Notes on a two-helix minibinder against Abl-interactor 2a

The target is Abl-interactor 2a, a bilaterian protein that may be represented here by only one of its domains. Abl-interactor proteins are known as components of the WAVE complex, which regulates actin.

Target sequence: MAELQMLLEEEIPAGRRALLDSYHNLDRVAEYCENNYIQAADKQRALEETKAYTTQSLASVAYLINTLANNVLQMLDIQASQLRLECYFCKLA

The binding site is a helical surface of mixed character. One part is acidic, with D27, E31 and E34. Another centers on K51, with T50, T54 and T55 nearby. A third is mostly apolar, with L58, A59, A62, Y63, I65 and A69, and the polar N66 and N70 among them. The binder is a minibinder of 63 residues that lays two helices across this surface.

Starting binder sequence: MSKNEFVEAVIKAAARYIVSRLKRRIKGDGDDDDDDEEEELLEKLEKDIIDDAQKELEELEKQ

A model of the two together, with the target as the first chain:
Amino acid sequence: MAELQMLLEEEIPAGRRALLDSYHNLDRVAEYCENNYIQAADKQRALEETKAYTTQSLASVAYLINTLANNVLQMLDIQASQLRLECYFCKLA
Amino acid sequence: MSKNEFVEAVIKAAARYIVSRLKRRIKGDGDDDDDDEEEELLEKLEKDIIDDAQKELEELEKQ
Repeated sequence: MAELQMLLEEEIPAGRRALLDSYHNLDRVAEYCENNYIQAADKQRALEETKAYTTQSLASVAYLINTLANNVLQMLDIQASQLRLECYFCKLA
Repeated sequence: MSKNEFVEAVIKAAARYIVSRLKRRIKGDGDDDDDDEEEELLEKLEKDIIDDAQKELEELEKQ
């Protein structure tokens, strides 16, 4: 089935790579925000920058998790349907 | 646990991780950790990050 093949070979692997990259990016954001705060003359402005960068990164991670979860659920639904069809054909034989 | 509950837990855990890392960096420089004003700012930062990230995710889901 072309839909299942696309999920298994392209969409889910791409989602996994994007999530892994976003995890590593979160650590870089954290390190930047720490250094920015320590070096800042205006500590309140540094915290606002930390809020903005962190919020953007977390929203992106959450979006990628949702996308990957939806693709996995779609894959499982297709596989469940295929299994029901295989059981039906076994009964006919 | 529902997908929405899992995503919310991830947002909260990640926000706590970032703020805890910042707190540790401040203490590790030998800073006085009895400053109530700084603690209040860091607590507000954590709460604001969680709230803002959830709002931004909701906007993405509407599109």

In the starting model, binder helix 1 sets F6, V7, V10 and I11 against the apolar part, while R21 and R25 reach the target's acids. Helix 2 places L45, D48 and I49 around target K51, and L57 and L60 near target Y63. Every structure and every outcome below is a model's computed opinion of the interface; nothing here has been measured at the bench.

The first mutant carries the replacement L45D, in binder helix 2. It is predicted to impair binding strongly, and the starting design remains the best design so far. L45 packs against target K51; with D45 the model finds no reliable placement, so no new contacts can be read. A likely reason is that a small charged side chain cannot replace the apolar surface of leucine, even with a lysine nearby.

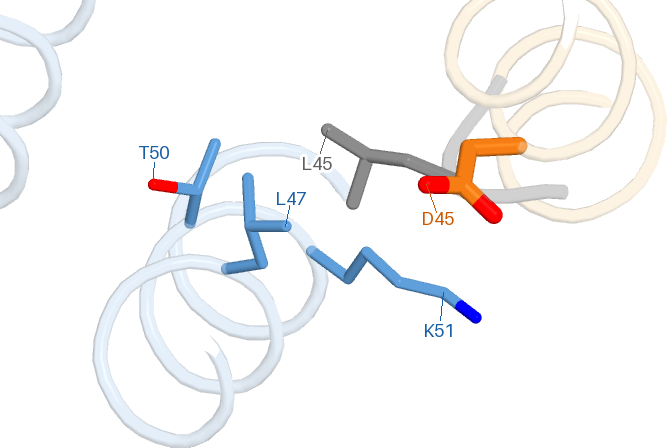
L45D in close-up, with the old side chain in gray, the new one in orange, and target residues L47, T50 and K51 in blue. In every panel, a dashed line is a polar contact in that particular model; only those that persist from model to model count as bonds in the text.

Next comes R21Q, in binder helix 1. The predicted effect is strongly negative, and the replacement is not kept. R21 forms salt bridges with target D27 and E34 and also packs on A30 and E34. Glutamine is polar but uncharged, so it cannot form those salt bridges, which probably accounts for much of the loss. The mutant's own binding pose is unresolved.

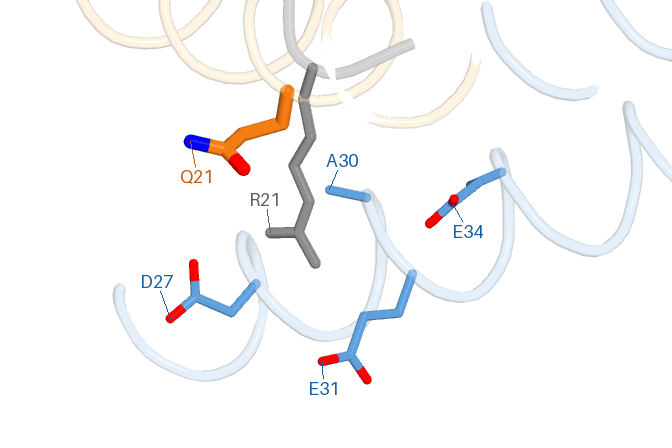
R21Q in close-up, with target residues D27, A30, E31 and E34.

The third mutant combines K12S, D29G and L60K. Together they are predicted to impair binding, and the best design so far is unchanged. K12 and D29 make no steady target contact beforehand, whereas L60 packs on target Y63. Putting a charge in place of that apolar contact may contribute, but the three replacements are not separated, and the model offers no dependable pose to inspect.

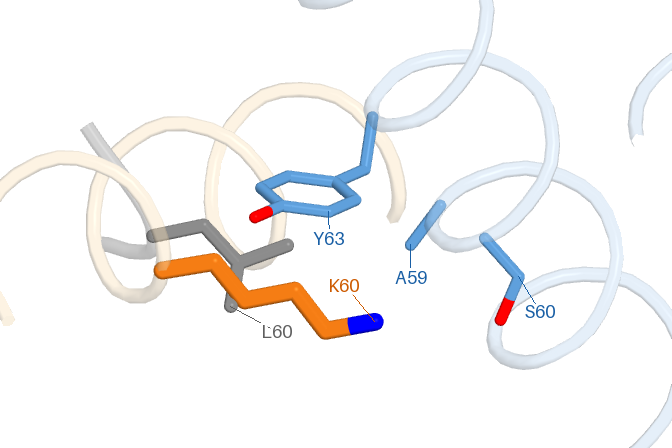
L60K in close-up, with target residues A59, S60 and Y63.

E56K, in binder helix 2, reverses the charge of a side chain that lies against target A59. It is predicted to improve binding, so K56 is carried forward. Both the old glutamate and the new lysine pack on A59, so the listed contacts do not explain the gain. The change of charge is the obvious difference, though its benefit remains an inference.

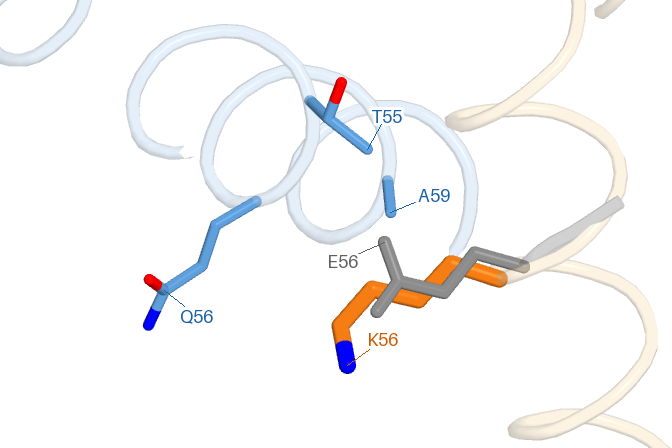
E56K in close-up, with target residues T55, Q56 and A59.

I49N follows, on the design that now has K56. It is predicted to impair binding strongly and is dropped. I49 packs on target K51 and T54 from binder helix 2. Asparagine is smaller and polar, so it probably gives up apolar packing here; the model no longer settles on a way for the mutant to bind.

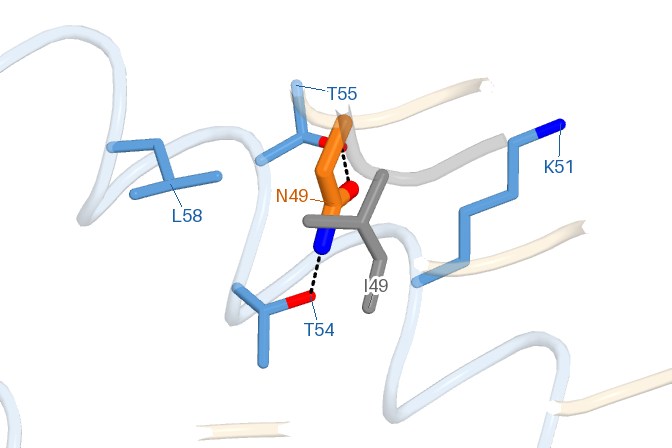
I49N in close-up, with target residues K51, T54, T55 and L58.

Q54I changes a helix 2 residue that has no steady contact with the target. The predicted effect is negative, and Q54 stays. I54 finds no target contact either, while binder A14 loses its packing on target L58. An exposed apolar side chain that gains nothing from the target may be a poor exchange, but the contacts give only a partial account.

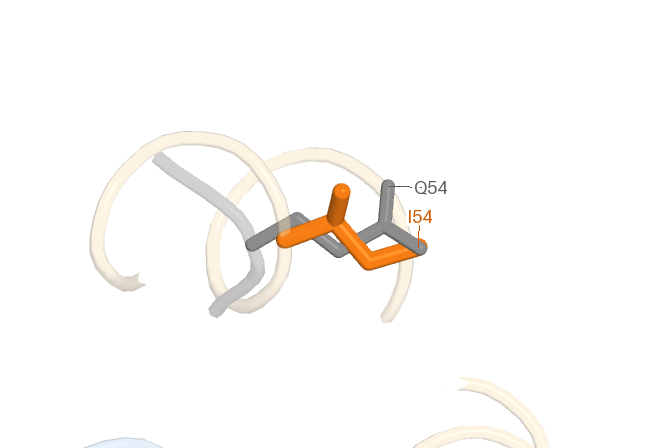
Q54I in close-up, with no target residue near enough to be drawn.

The next mutant joins R25Q, D48E and L60E. As a set they are predicted to impair binding strongly, and none is carried forward. R25 has a salt bridge with target E34, a hydrogen bond to N35 and packing on E34 and I38. D48 packs on and forms a salt bridge with K51, and L60 packs on Y63. Losing the positive charge of R25 is a plausible contributor, but the shares cannot be divided, and the mutant has no trustworthy pose.

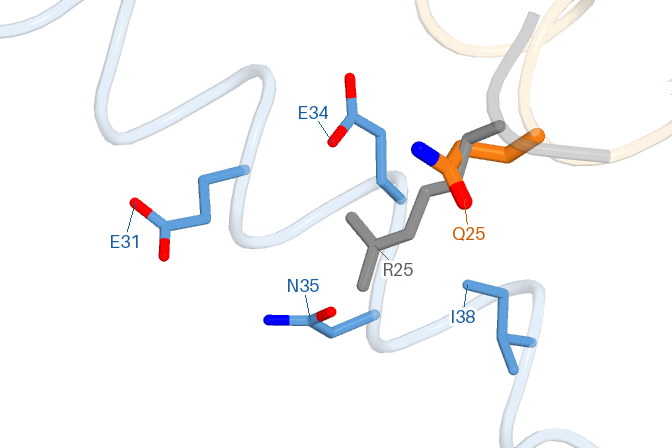
R25Q in close-up, with target residues E31, E34, N35 and I38.

F6K, near the start of binder helix 1, is predicted to impair binding, and F6 is retained. The phenylalanine packs on target I65; the lysine makes no steady contact, and neighboring K3 loses its packing on A69. The simplest reading is that a charged side chain is a poor partner for the apolar I65.

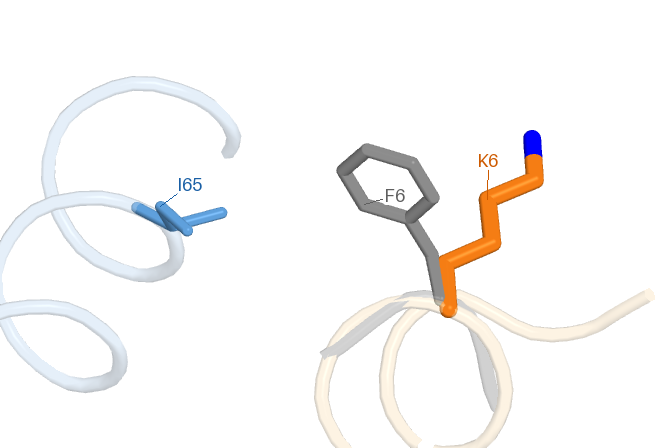
F6K in close-up, with target residue I65.

K56M returns to the position that gained a lysine earlier. The predicted effect is strongly negative, so K56 stays in the best design so far. Methionine still packs on target A59, just as lysine does, so loss of that contact cannot be the cause. Together with the earlier E56K result, this suggests that the positive charge matters here, although the contacts do not show how.

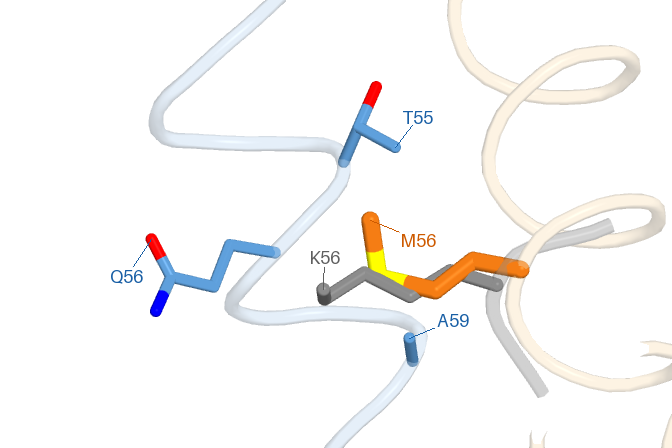
K56M in close-up, with target residues T55, Q56 and A59.

The following mutant has L22M, L57V and L60Y. Binding is predicted to be about the same, and the best design so far is left as it was. M22 keeps the packing on target E34 and Y37, and Y60 keeps that on Y63. V57 shifts from A62 and Y63 to A59. Elsewhere, L45 gains T50 and K56 gains T55, while I18 loses T54. All three new side chains are largely apolar, which may be why the set is tolerated.

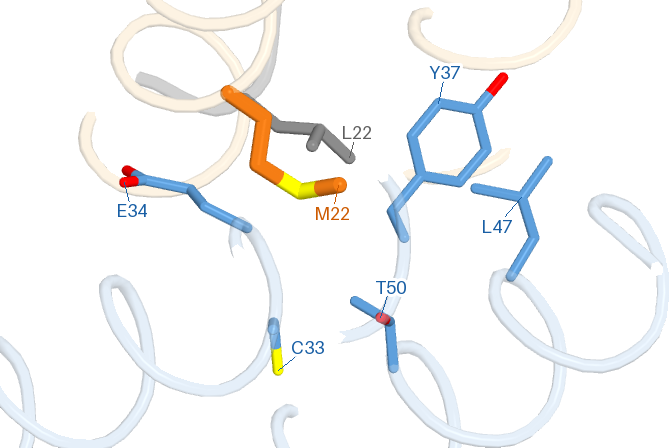
L22M in close-up, with target residues C33, E34, Y37, L47 and T50.

Y17K, L41W and K56S are then tried together. The combination is predicted to impair binding strongly and is set aside. Y17 has a hydrogen bond to target D27, L41 packs on L47, and K56 packs on A59. No mutant pose is reliable enough to show what replaces these contacts. The loss of charge at K56 could contribute, but the individual effects remain unknown.

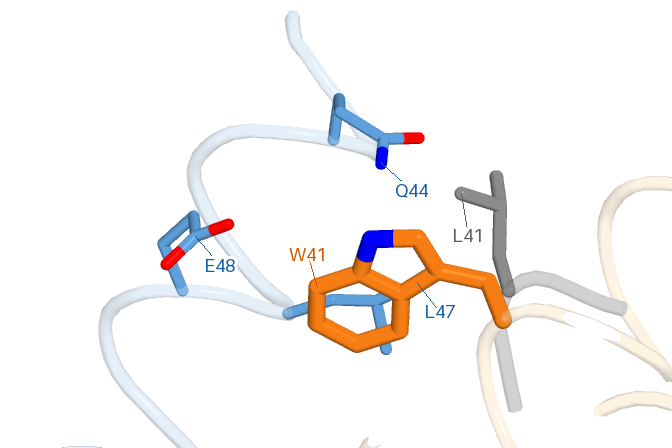
L41W in close-up, with target residues Q44, L47 and E48.

E38A, early in binder helix 2, is predicted to impair binding strongly, and E38 remains. The glutamate has a hydrogen bond to target Y37. Alanine has no side-chain group to form one and makes no steady contact; A14 also loses its packing on L58. The missing hydrogen bond is a reasonable explanation for at least part of the result.

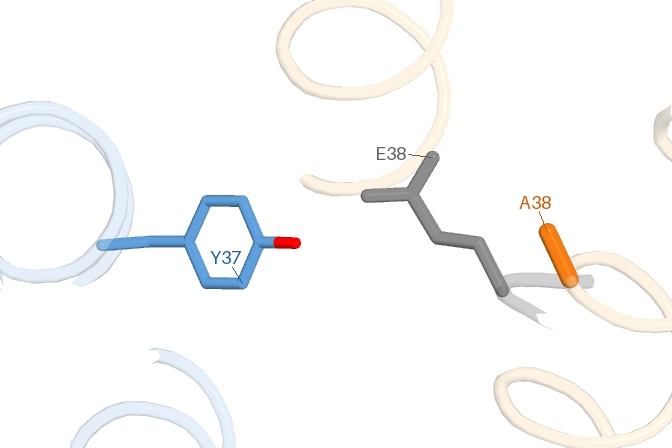
E38A in close-up, with target residue Y37.

With D52L, the predicted effect is strongly negative, and D52 is kept. D52 packs on target T55, whereas L52 packs on both T55 and K51. More contact therefore accompanies a much poorer prediction. Removing a negative charge close to K51 may be part of the reason, but the contacts alone do not explain the outcome.

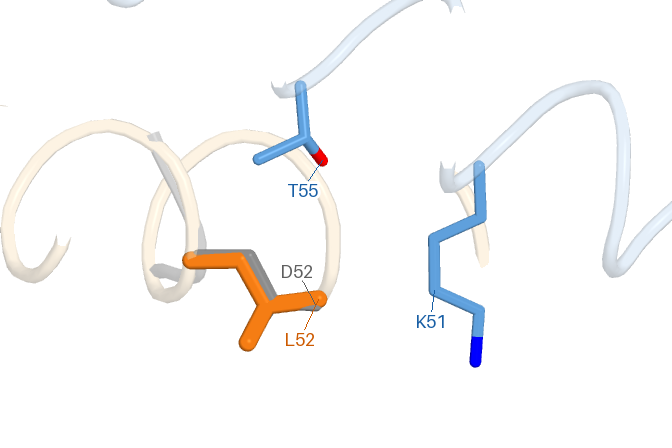
D52L in close-up, with target residues K51 and T55.

K3L, L41A and L57Y come as one mutant, which is predicted to improve binding. All three are carried forward. L3 packs on target N66 and A69 but gives up K3's hydrogen bond to N70. A41 only grazes L47, which L41 had packed against. Y57 keeps A62 and Y63, adds packing on N66 and forms a hydrogen bond to it, while E61 loses its own hydrogen bond to N66. Tyrosine can offer both an aromatic surface and a polar group, which may help at position 57, but no single replacement can be given the credit.

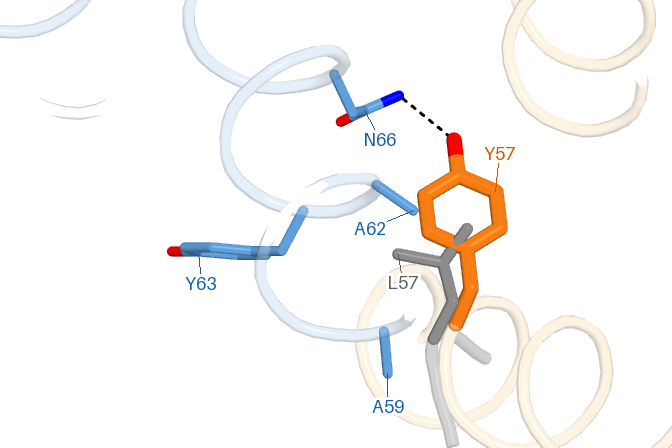
L57Y in close-up, with target residues A59, A62, Y63 and N66.

E61K, near the end of binder helix 2, is tested on that new background. It is predicted to improve binding, and K61 is carried forward. E61 has only a marginal contact with target N66; K61 touches Y63 and N66 just as lightly. Elsewhere, I18 gains packing on L26, R21 gains a salt bridge with E31, and V10 loses I65. K44 also comes near K51, a pairing of like charges. The direct contacts are too slight to explain the gain, though a positive charge may suit the acidic target surface overall.

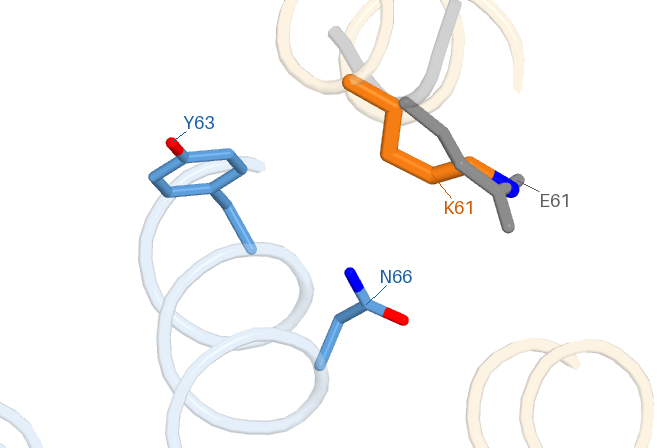
E61K in close-up, with target residues Y63 and N66.

L22Y, in the middle of binder helix 1, is predicted to impair binding, and L22 stays. The leucine packs on target E34 and Y37. Y22 makes many more contacts: it packs on C33, E34, Y37, L47 and T50, with hydrogen bonds to T50 and to the backbone of C33. Meanwhile I18 loses L26 and I49 loses T54, though A53 gains L58. The larger side chain may disturb its surroundings, so added local contact does not guarantee a better prediction.

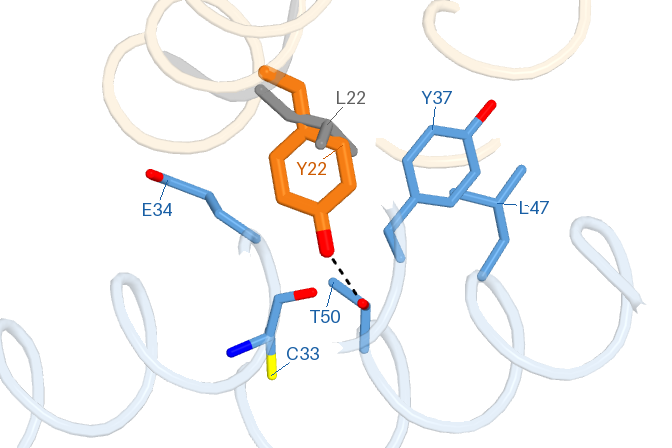
L22Y in close-up, with target residues C33, E34, Y37, L47 and T50.

D29A lies near the end of binder helix 1. Its predicted effect is essentially nil, and D29 is left in place. The aspartate only brushes target I38, while the alanine packs on it; I49, however, loses its packing on T54. The small apolar contact seems to bring no net advantage.

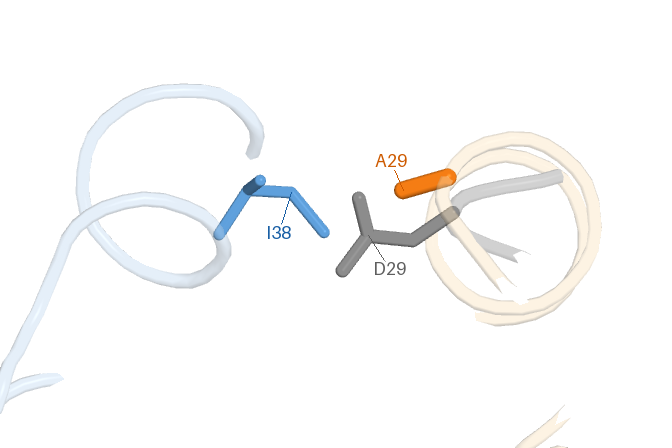
D29A in close-up, with target residue I38.

The best design overall is therefore the E61K mutant, which also carries K3L, L41A, E56K and L57Y. Its binding is predicted to be far better than that of the starting design, and its modelled interface is confident.

Final binder sequence: MSLNEFVEAVIKAAARYIVSRLKRRIKGDGDDDDDDEEEEALEKLEKDIIDDAQKKYEELKKQ

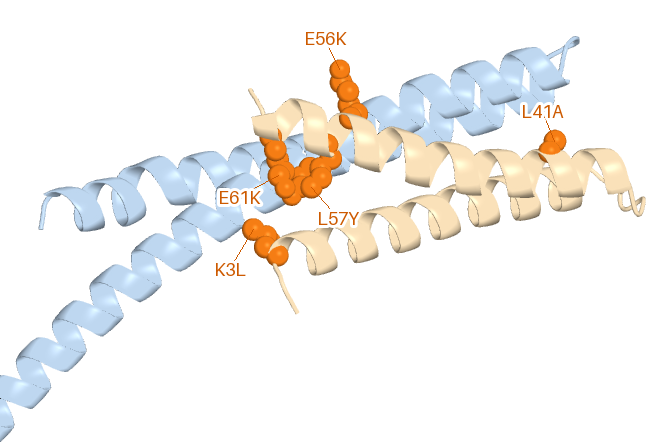
The whole final complex, with the target in pale blue, the binder in pale orange, and side chains that differ from the start as orange spheres.

Taken together, the predictions favor a binder that matches each part of this target in kind. Facing the target's acids D27, E31 and E34, position 21 needs a positively charged side chain, and arginine fits. R25 also meets E34, but its replacement was tested only in a group. Near target Y37, E38 should keep its hydrogen-bonding ability, and L22 is best left as a side chain of moderate size: methionine was tolerated within a group, while tyrosine was unfavorable.

Around target K51, the predictions favor apolar side chains at 45 and 49 and an aspartate at 52. Charge or polarity at the first two, or leucine at the third, is best avoided. Against the apolar part of the target, F6 should stay apolar to meet I65. Tyrosine at 57 and leucine at 3 belong to a favorable set, but their separate worth is unknown. At 60, leucine serves well and tyrosine was tolerated in a group; the groups with a charge there did poorly, without proving that the charge was to blame.

Lysine is favored at 56 and 61, though the contacts do not explain why. The broader caution is to avoid adding apolar surface where it meets nothing, as at 54, and not to judge a replacement by its number of contacts alone.